Scientist: The target is the uncharacterized Mycobacterium tuberculosis protein MT3158: MVRETRVRVARVYEDIDPDDGQRVLVDRIWPHGIRKDDQRVGIWCKDVAPSKELREWYHHQPERFDEFASRYQEELHDSAALAELRKLTGRSVVTPVTATRHVARSHAAVLAQLLNGR

The starting nanobody, numbered sequentially along its chain, is: EVQLVESGGRLVRTGGSLRLSCAASGFTFSNVTMGWFRQAPGKEREVVAAITVLGETTTHASFVKGRFTISRDNAKNTVYLQMNSLKPEDTAVYYCAAANGLSSSRLEDYDYWGQGTQVTVSS

A model of the two together, with the target as the first chain:
Amino acid sequence: MVRETRVRVARVYEDIDPDDGQRVLVDRIWPHGIRKDDQRVGIWCKDVAPSKELREWYHHQPERFDEFASRYQEELHDSAALAELRKLTGRSVVTPVTATRHVARSHAAVLAQLLNGR
Amino acid sequence: EVQLVESGGRLVRTGGSLRLSCAASGFTFSNVTMGWFRQAPGKEREVVAAITVLGETTTHASFVKGRFTISRDNAKNTVYLQMNSLKPEDTAVYYCAAANGLSSSRLEDYDYWGQGTQVTVSS
Repeated sequence: MVRETRVRVARVYEDIDPDDGQRVLVDRIWPHGIRKDDQRVGIWCKDVAPSKELREWYHHQPERFDEFASRYQEELHDSAALAELRKLTGRSVVTPVTATRHVARSHAAVLAQLLNGR
Repeated sequence: EVQLVESGGRLVRTGGSLRLSCAASGFTFSNVTMGWFRQAPGKEREVVAAITVLGETTTHASFVKGRFTISRDNAKNTVYLQMNSLKPEDTAVYYCAAANGLSSSRLEDYDYWGQGTQVTVSS
């Protein structure tokens, strides 16, 4: 297996970058204002998203990010959705996308680190 | 508007073959998992086969025993079910469905459903 060269994340509302490869929406809830055929979404992998409880606990409080990342990784232990997403990385560059405004401190950023082996 | 339209169901004799088609619109077909399900009178709806965005078949239920093959044509937004060596117990309404996620074999994972097409296999 050959890993692609770098971690990418993007906000779903941003224009597609040619270097994104396969964009994967990693939110549980479909983004507001996005049609089901919008190309910016790519594959919707909602089952990899954090639990409702963890998302609500985090509530985008940046001081909680390290604990959020740790708890989210624990939720992903033995995740079938994550395993399938890893298979996709074996065939192309993958860019997790999210509707979240604070992408660098989001679950999408945690996923990108996991997919590249950190 | 998401639409899934099945076609190809009809009356066939035992041992015959039939190909079902499902035309999809209103979403990006290449980004979803597609599945075929069936429901016989008085029975619960059950998975027949699914095909992922990568083209992997993730389920062939034991009752089909290699007789049915799922495939997809992303250029035509269509998923197919090739049904061979048909038996009377294959008589059912067959449904096309689309799932969010990379891999889905459970009924509850499918968000969009067609109206169904009747397959009847005579003795």

All structures and effects here are computed predictions, not measurements.

Is the binder predicted to be weaker or stronger with L to E at position 54 and S to L at position 103?

Colleague: Weaker. CDR2 gains a charge and CDR3 a hydrophobic side chain, but neither design has a reliable pose to explain the drop. The starting design remains the baseline.

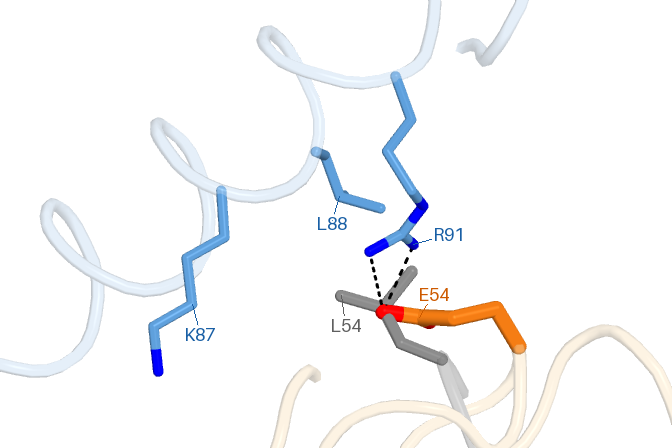
L to E at position 54 near target K87, L88 and R91, with the old side chain gray, the new one orange and target residues blue. Here and below, any dashes link polar atoms that lie close in one sampled model; the text goes by what most predictions agree on, which may be fewer bonds.

Scientist: Do E to T at position 56 and N to R at position 100 tighten or loosen the modelled complex?

Colleague: Neither. Removing an acid from CDR2 and adding a base to CDR3 leaves the binder's placement uncertain, and neither mutation is kept.

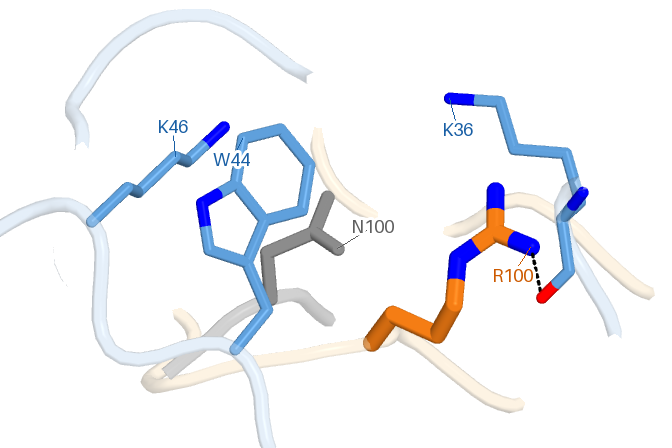
N to R at position 100, with target K36, W44 and K46.

Scientist: Is predicted binding worse with N to R at position 100 and S to R at position 103?

Colleague: No, it's comparable. Two extra positive charges in CDR3 still give no dependable pose, so the baseline stands.

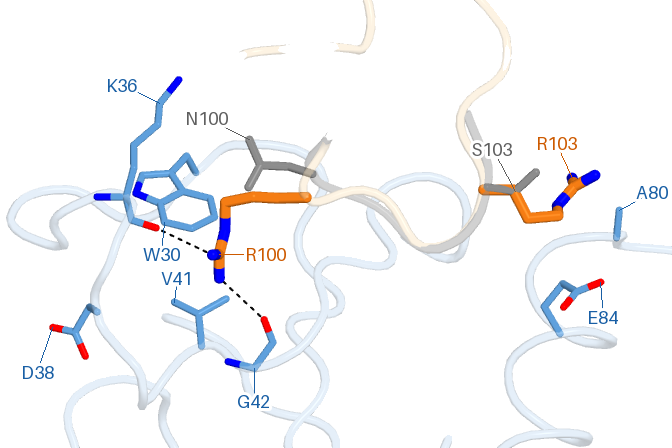
N to R at position 100 and S to R at position 103 near target K36, D38 and E84, with the old binder overlaid on the new pose.

Scientist: Y to E at position 112: weaker or stronger in the prediction?

Colleague: Neither. This CDR3 swap of an aromatic ring for an acid leaves the docking unresolved and is set aside.

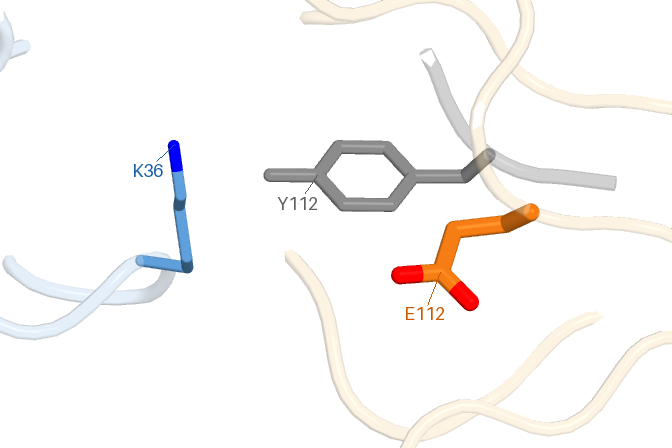
Y to E at position 112, with target K36.

Scientist: Does N to M at position 100 tighten or loosen the computed complex?

Colleague: It tightens it. A defined pose appears, with the binder's M100 against target W44. A flexible, nonpolar side chain probably suits that aromatic surface better than asparagine's short amide. This variant becomes the baseline.

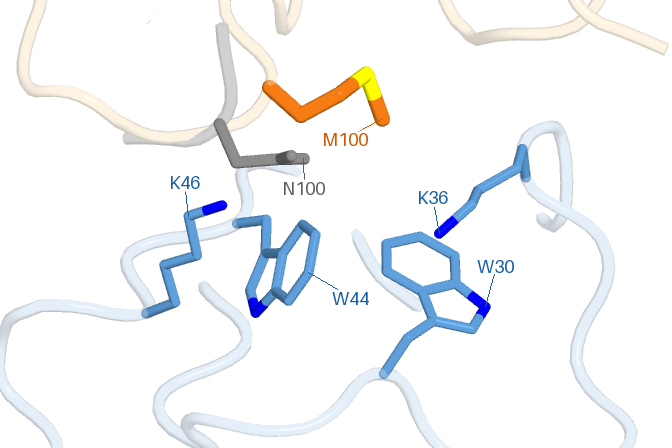
N to M at position 100, with target W30, K36, W44 and K46.

Scientist: Is the variant with M to K at position 100 and G to L at position 101 expected to bind worse?

Colleague: No, slightly better, and both are kept. K100 trades methionine's packing for a hydrogen bond to the backbone of target K36. L101 rests against target W44 and K46, which glycine only grazes. The pose also shifts: binder T52 hydrogen-bonds to target E84, and binder E56 moves its salt bridge from target K87 to R91. Neither mutation can take sole credit.

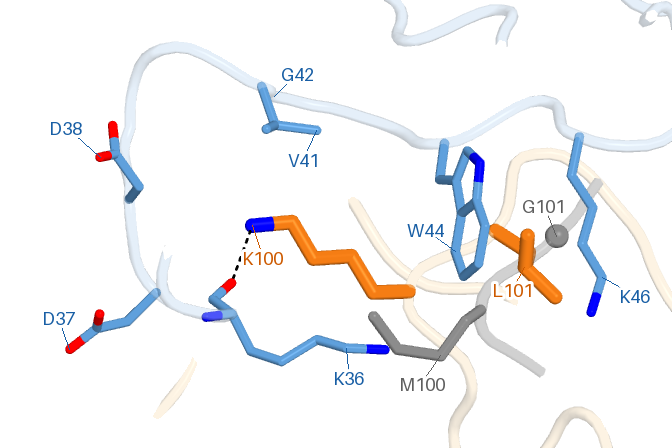
M to K at position 100 and G to L at position 101, with target K36, W44 and K46.

Scientist: Is predicted binding weaker or stronger with L to Y at position 54, L to D at position 101 and L to N at position 102?

Colleague: Far weaker, with no reliable pose, so the leucines stay. In the baseline, L54 lies against target K87, L88 and R91, L101 against W44 and K46, and L102 against I43, C45, E84 and L85. More polar replacements plausibly spoil this packing, though their separate effects are unknown.

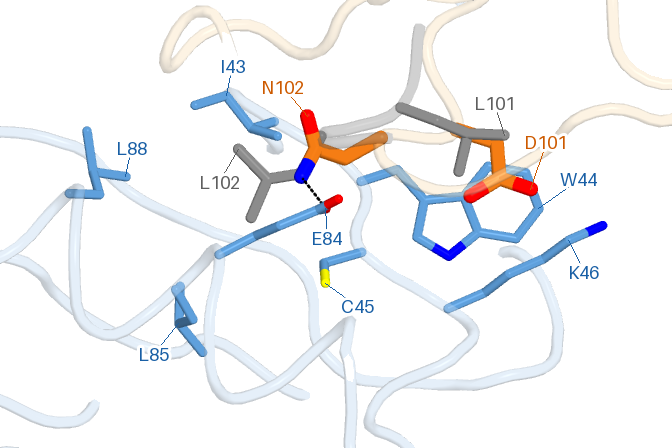
L to D at position 101 and L to N at position 102, with target I43, W44, C45 and K46.

Scientist: In the model, do L to I at position 102 and S to T at position 105 tighten or loosen the complex?

Colleague: Neither, so the baseline holds. I102 loses target L85 but keeps I43, C45, E84 and a backbone-to-backbone hydrogen bond with W44, suggesting either isomer fits. Neither residue at position 105 makes a lasting contact.

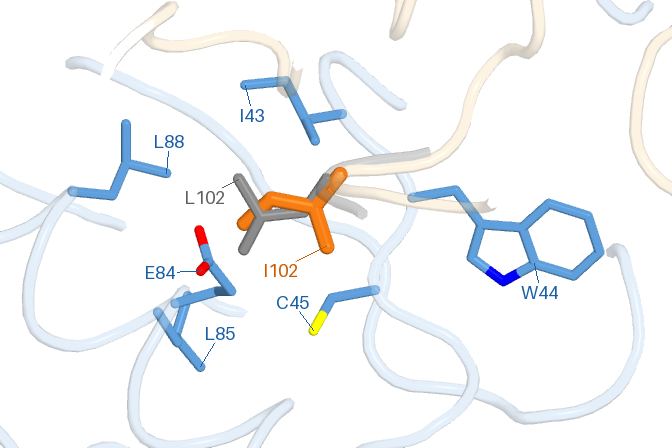
L to I at position 102, with target I43, W44, C45, E84 and L85.

Scientist: Is L to V at both positions 101 and 102 worse for predicted binding?

Colleague: Yes, worse, and the variant is dropped. V101 still meets target W44 and K46, but V102 no longer reaches target E84 or L85. Binder E56 also loses its salt bridge. Valine may be too short to span from the target's loop to its helix.

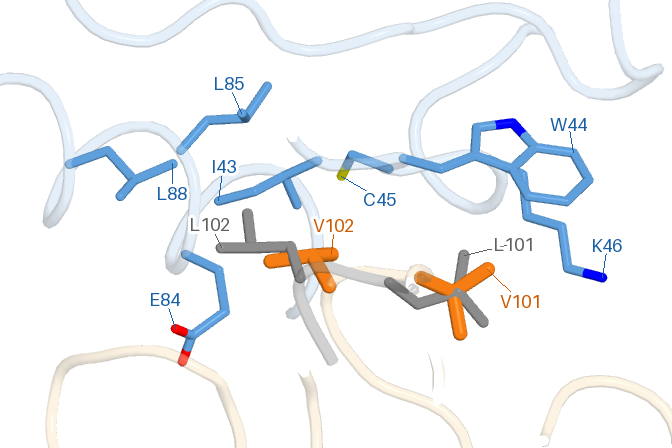
L to V at positions 101 and 102, with target I43, W44, K46, E84 and L85.

Scientist: Weaker or stronger, as modelled: T to N at position 52 with K to Y at position 100?

Colleague: Slightly stronger, and both carry forward. Y100 leans on target K36 in place of lysine's hydrogen bond, while N52 largely gives up threonine's contact with target E84. Binder L54 picks up that E84 and a backbone hydrogen bond to target R91, and binder E56 returns to target K87. These trades leave no clear single cause.

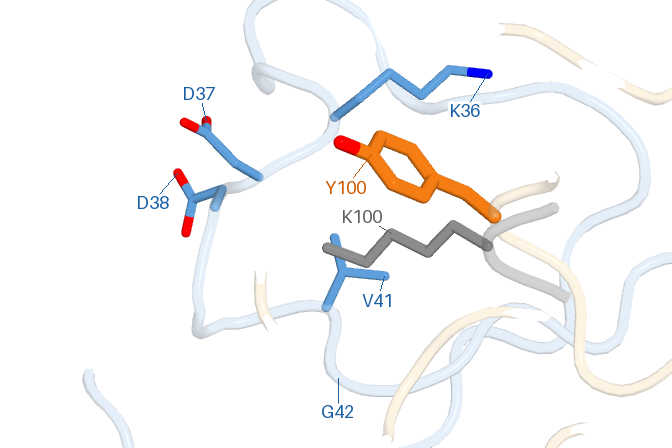
K to Y at position 100, with target K36, D38 and G42.

Scientist: Does the predicted complex tighten or loosen with T to Q at position 28, L to W at position 54 and Y to T at position 100?

Colleague: It loosens greatly and loses its defined pose, so none is kept. T28 in CDR1 only brushes target Q39, making the other mutations likelier causes. Tryptophan may crowd the target helix where L54 sits, and threonine may fall short of target K36.

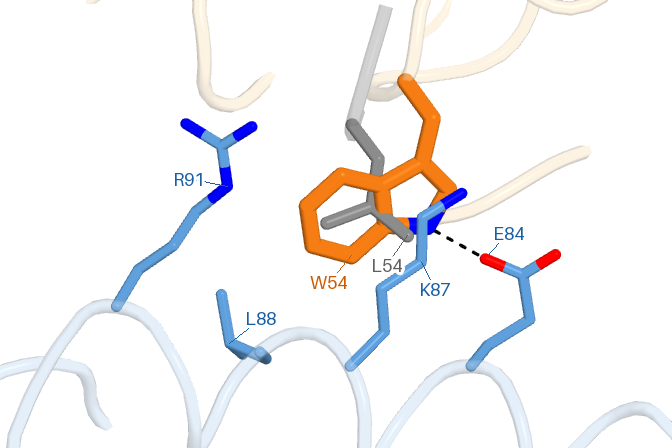
L to W at position 54, with target E84, K87, L88 and R91.

Scientist: Is computed binding worse with T to N at position 58, Y to K at position 100 and L to I at position 102?

Colleague: No, it's better, giving a new baseline. K100 now lies against target W30 and V41 as well as K36, and hydrogen-bonds to the target's G42 backbone. I102 keeps leucine's contacts, and N58 in CDR2 loses a faint touch on target E84. Lysine's fit is a plausible cause, but it isn't isolated here.

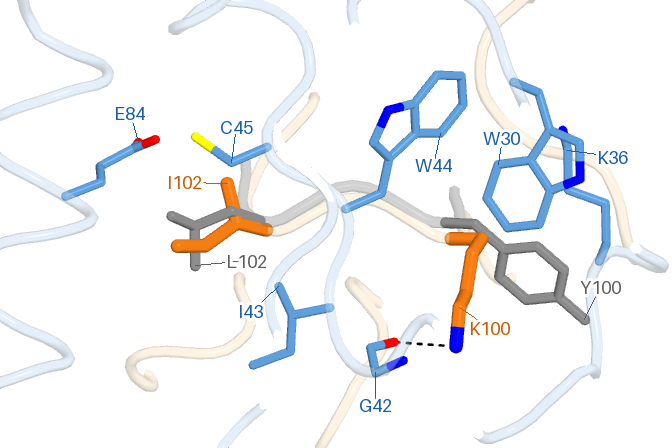
Y to K at position 100 and L to I at position 102, with target W30, K36, G42 and I43.

Scientist: Should we expect weaker or stronger binding from V to A at position 32, A to T at position 99 and S to T at position 105?

Colleague: Stronger in the prediction, and all three are kept. None of these CDR1 and CDR3 positions steadily touches the target before or after, so direct contacts don't explain it. They may reshape the loops: binder K100 moves its hydrogen bonding from target G42 to the backbone of K36 and D38.

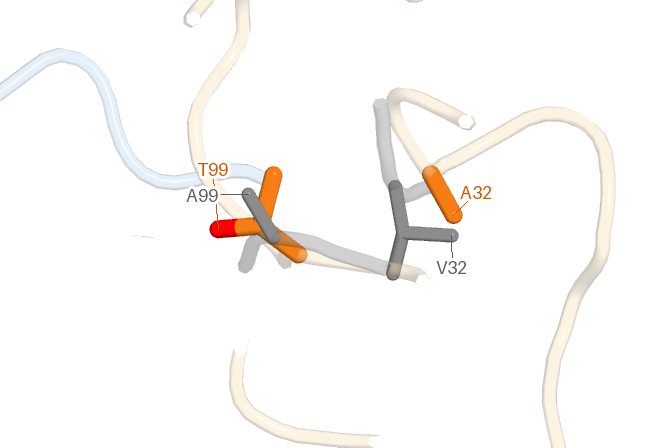
V to A at position 32 and A to T at position 99, with no target residue close enough to draw.

Scientist: Do E to Y at position 56, L to V at position 101 and D to E at position 111 tighten or loosen the modelled complex?

Colleague: They loosen it sharply and are discarded. Y56 still touches target K87, and E111 in CDR3 still touches target K36, but both salt bridges are gone. V101 keeps leucine's partners. Lost charge pairing may contribute, as may valine's smaller surface.

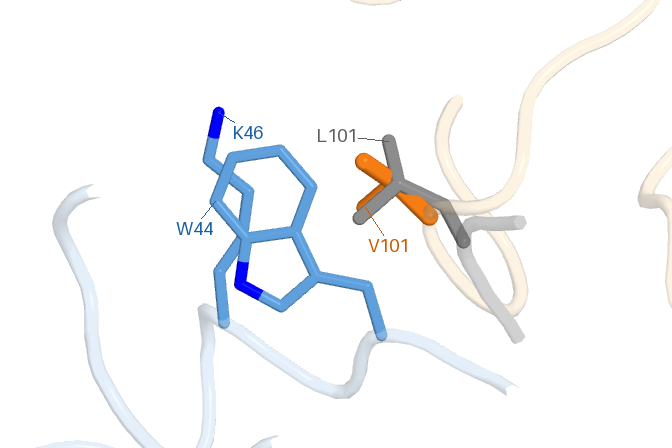
L to V at position 101, with target W44 and K46.

Scientist: Is predicted binding worse with K to R at position 100, L to G at position 101 and I to F at position 102?

Colleague: Yes, far worse, so the baseline stays. R100 still hydrogen-bonds to the target's backbone, but G101 has no side chain to cover target W44 and K46, and F102 loses target C45 and L88. Poorer packing is a likely explanation.

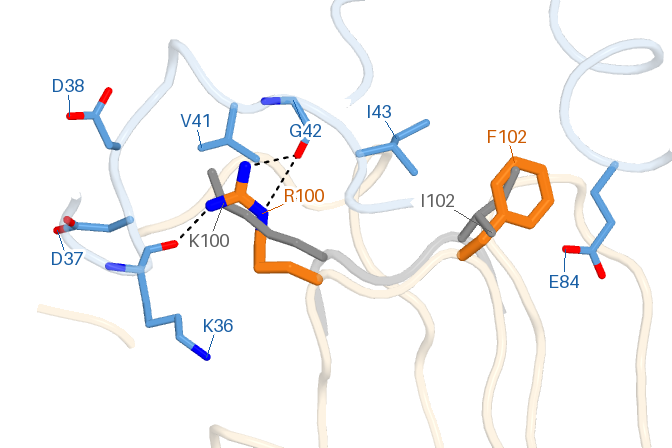
K to R at position 100 and I to F at position 102, with target K36, G42, I43 and E84.

Scientist: Weaker or stronger in the model: K to E at position 100, L to W at position 101 and S to R at position 103?

Colleague: Much weaker, with no trustworthy pose, and none is retained. Glutamate cannot donate lysine's hydrogen bonds to backbone carbonyls, and tryptophan may be too bulky beside target W44. Binder S103 only skims target E84, and arginine's part is unclear.

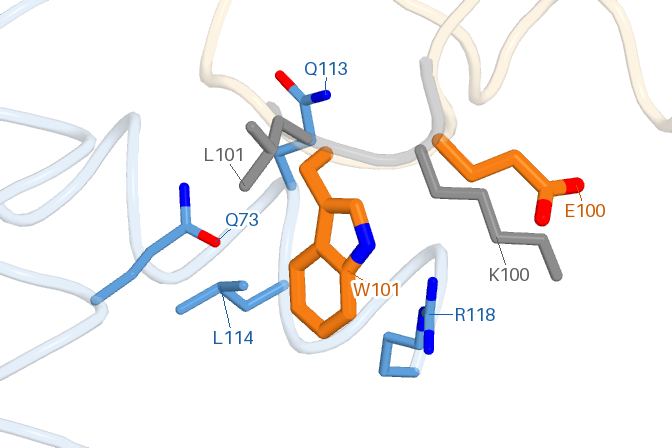
K to E at position 100 and L to W at position 101, with target Q73, Q113, L114 and R118 and the old binder overlaid on the new pose.

Scientist: Does K to M at position 100, alone, tighten or loosen the computed complex?

Colleague: It loosens it, so lysine stays. M100 keeps the main-chain hydrogen bond with target W44 but loses the side-chain bonds to the target's K36 and D38 backbone. That suggests lysine's amino group matters in this setting, even though methionine improves on the original asparagine.

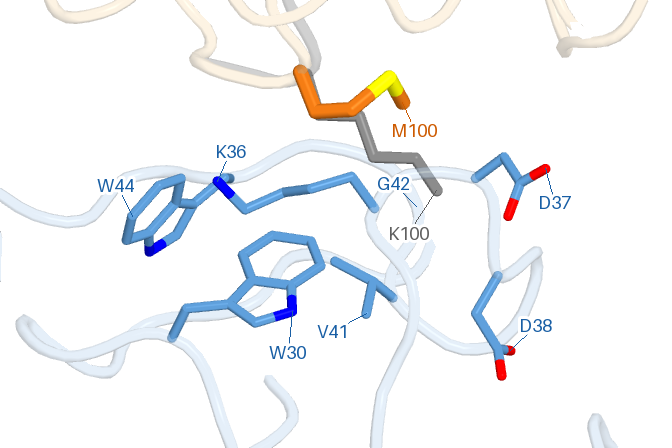
K to M at position 100, with target K36, D38 and W44.

Scientist: Is the variant with N to Y at position 31 and D to E at position 111 predicted to bind worse?

Colleague: No, it's comparable, and the baseline is unchanged. Y31 in CDR1 adds target Q22 and G42 to asparagine's contact with I43, while E111 loses the salt bridge to target K36. The effects may cancel, or both may be small.

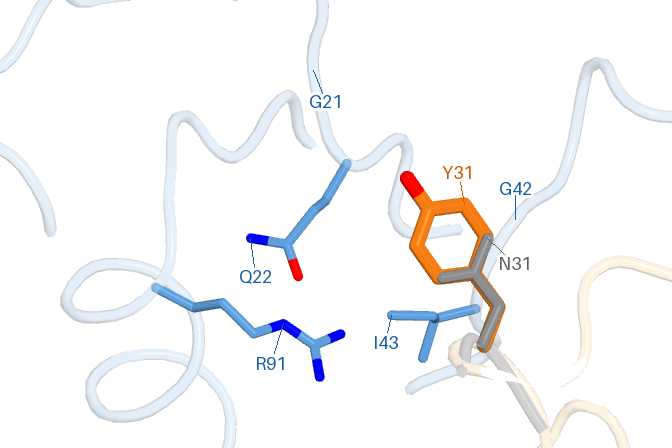
N to Y at position 31, with target Q22, G42 and I43.

Scientist: Which design is best overall?

Colleague: The one carrying A32, N52, N58, T99, K100, L101, I102 and T105. It has a confidently modelled interface and is predicted to bind far better than the start: EVQLVESGGRLVRTGGSLRLSCAASGFTFSNATMGWFRQAPGKEREVVAAINVLGETNTHASFVKGRFTISRDNAKNTVYLQMNSLKPEDTAVYYCAATKLISSTRLEDYDYWGQGTQVTVSS

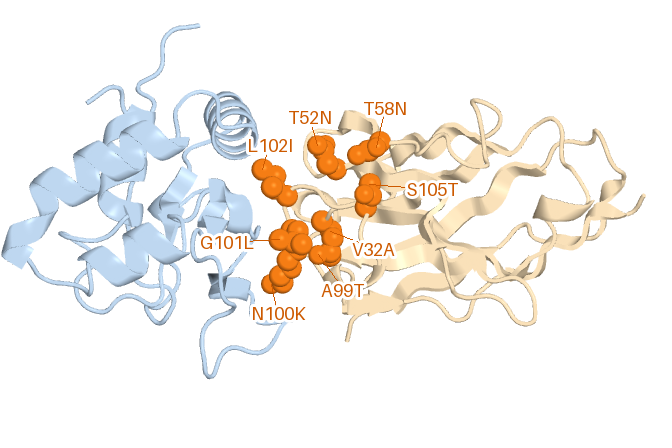
The whole final complex, with the target pale blue, the binder pale orange and side chains that differ from the start as orange spheres.

Scientist: What does this target want from a binder?

Colleague: The predictions favor a CDR3 that pairs its backbone with target W44. Position 100 does best with lysine, donating hydrogen bonds to the backbone of target K36 and D38. Position 101 suits leucine against target W44 and K46, and position 102 suits isoleucine or leucine, reaching from target I43 and C45 to the helix at E84.

Around that core, they favor binder L54 against target K87 and L88, with the binder's acidic E56, D109 and D111 pairing with target K87, K46 and K36, respectively. D109 is never varied, and the D111 salt bridge may be dispensable.

They disfavor variants with an acid or a large aromatic at position 54, glutamate or threonine at 100, or smaller, polar or aromatic replacements for the leucine and isoleucine at 101 and 102. Those warnings come from combined mutations, so each is an inference.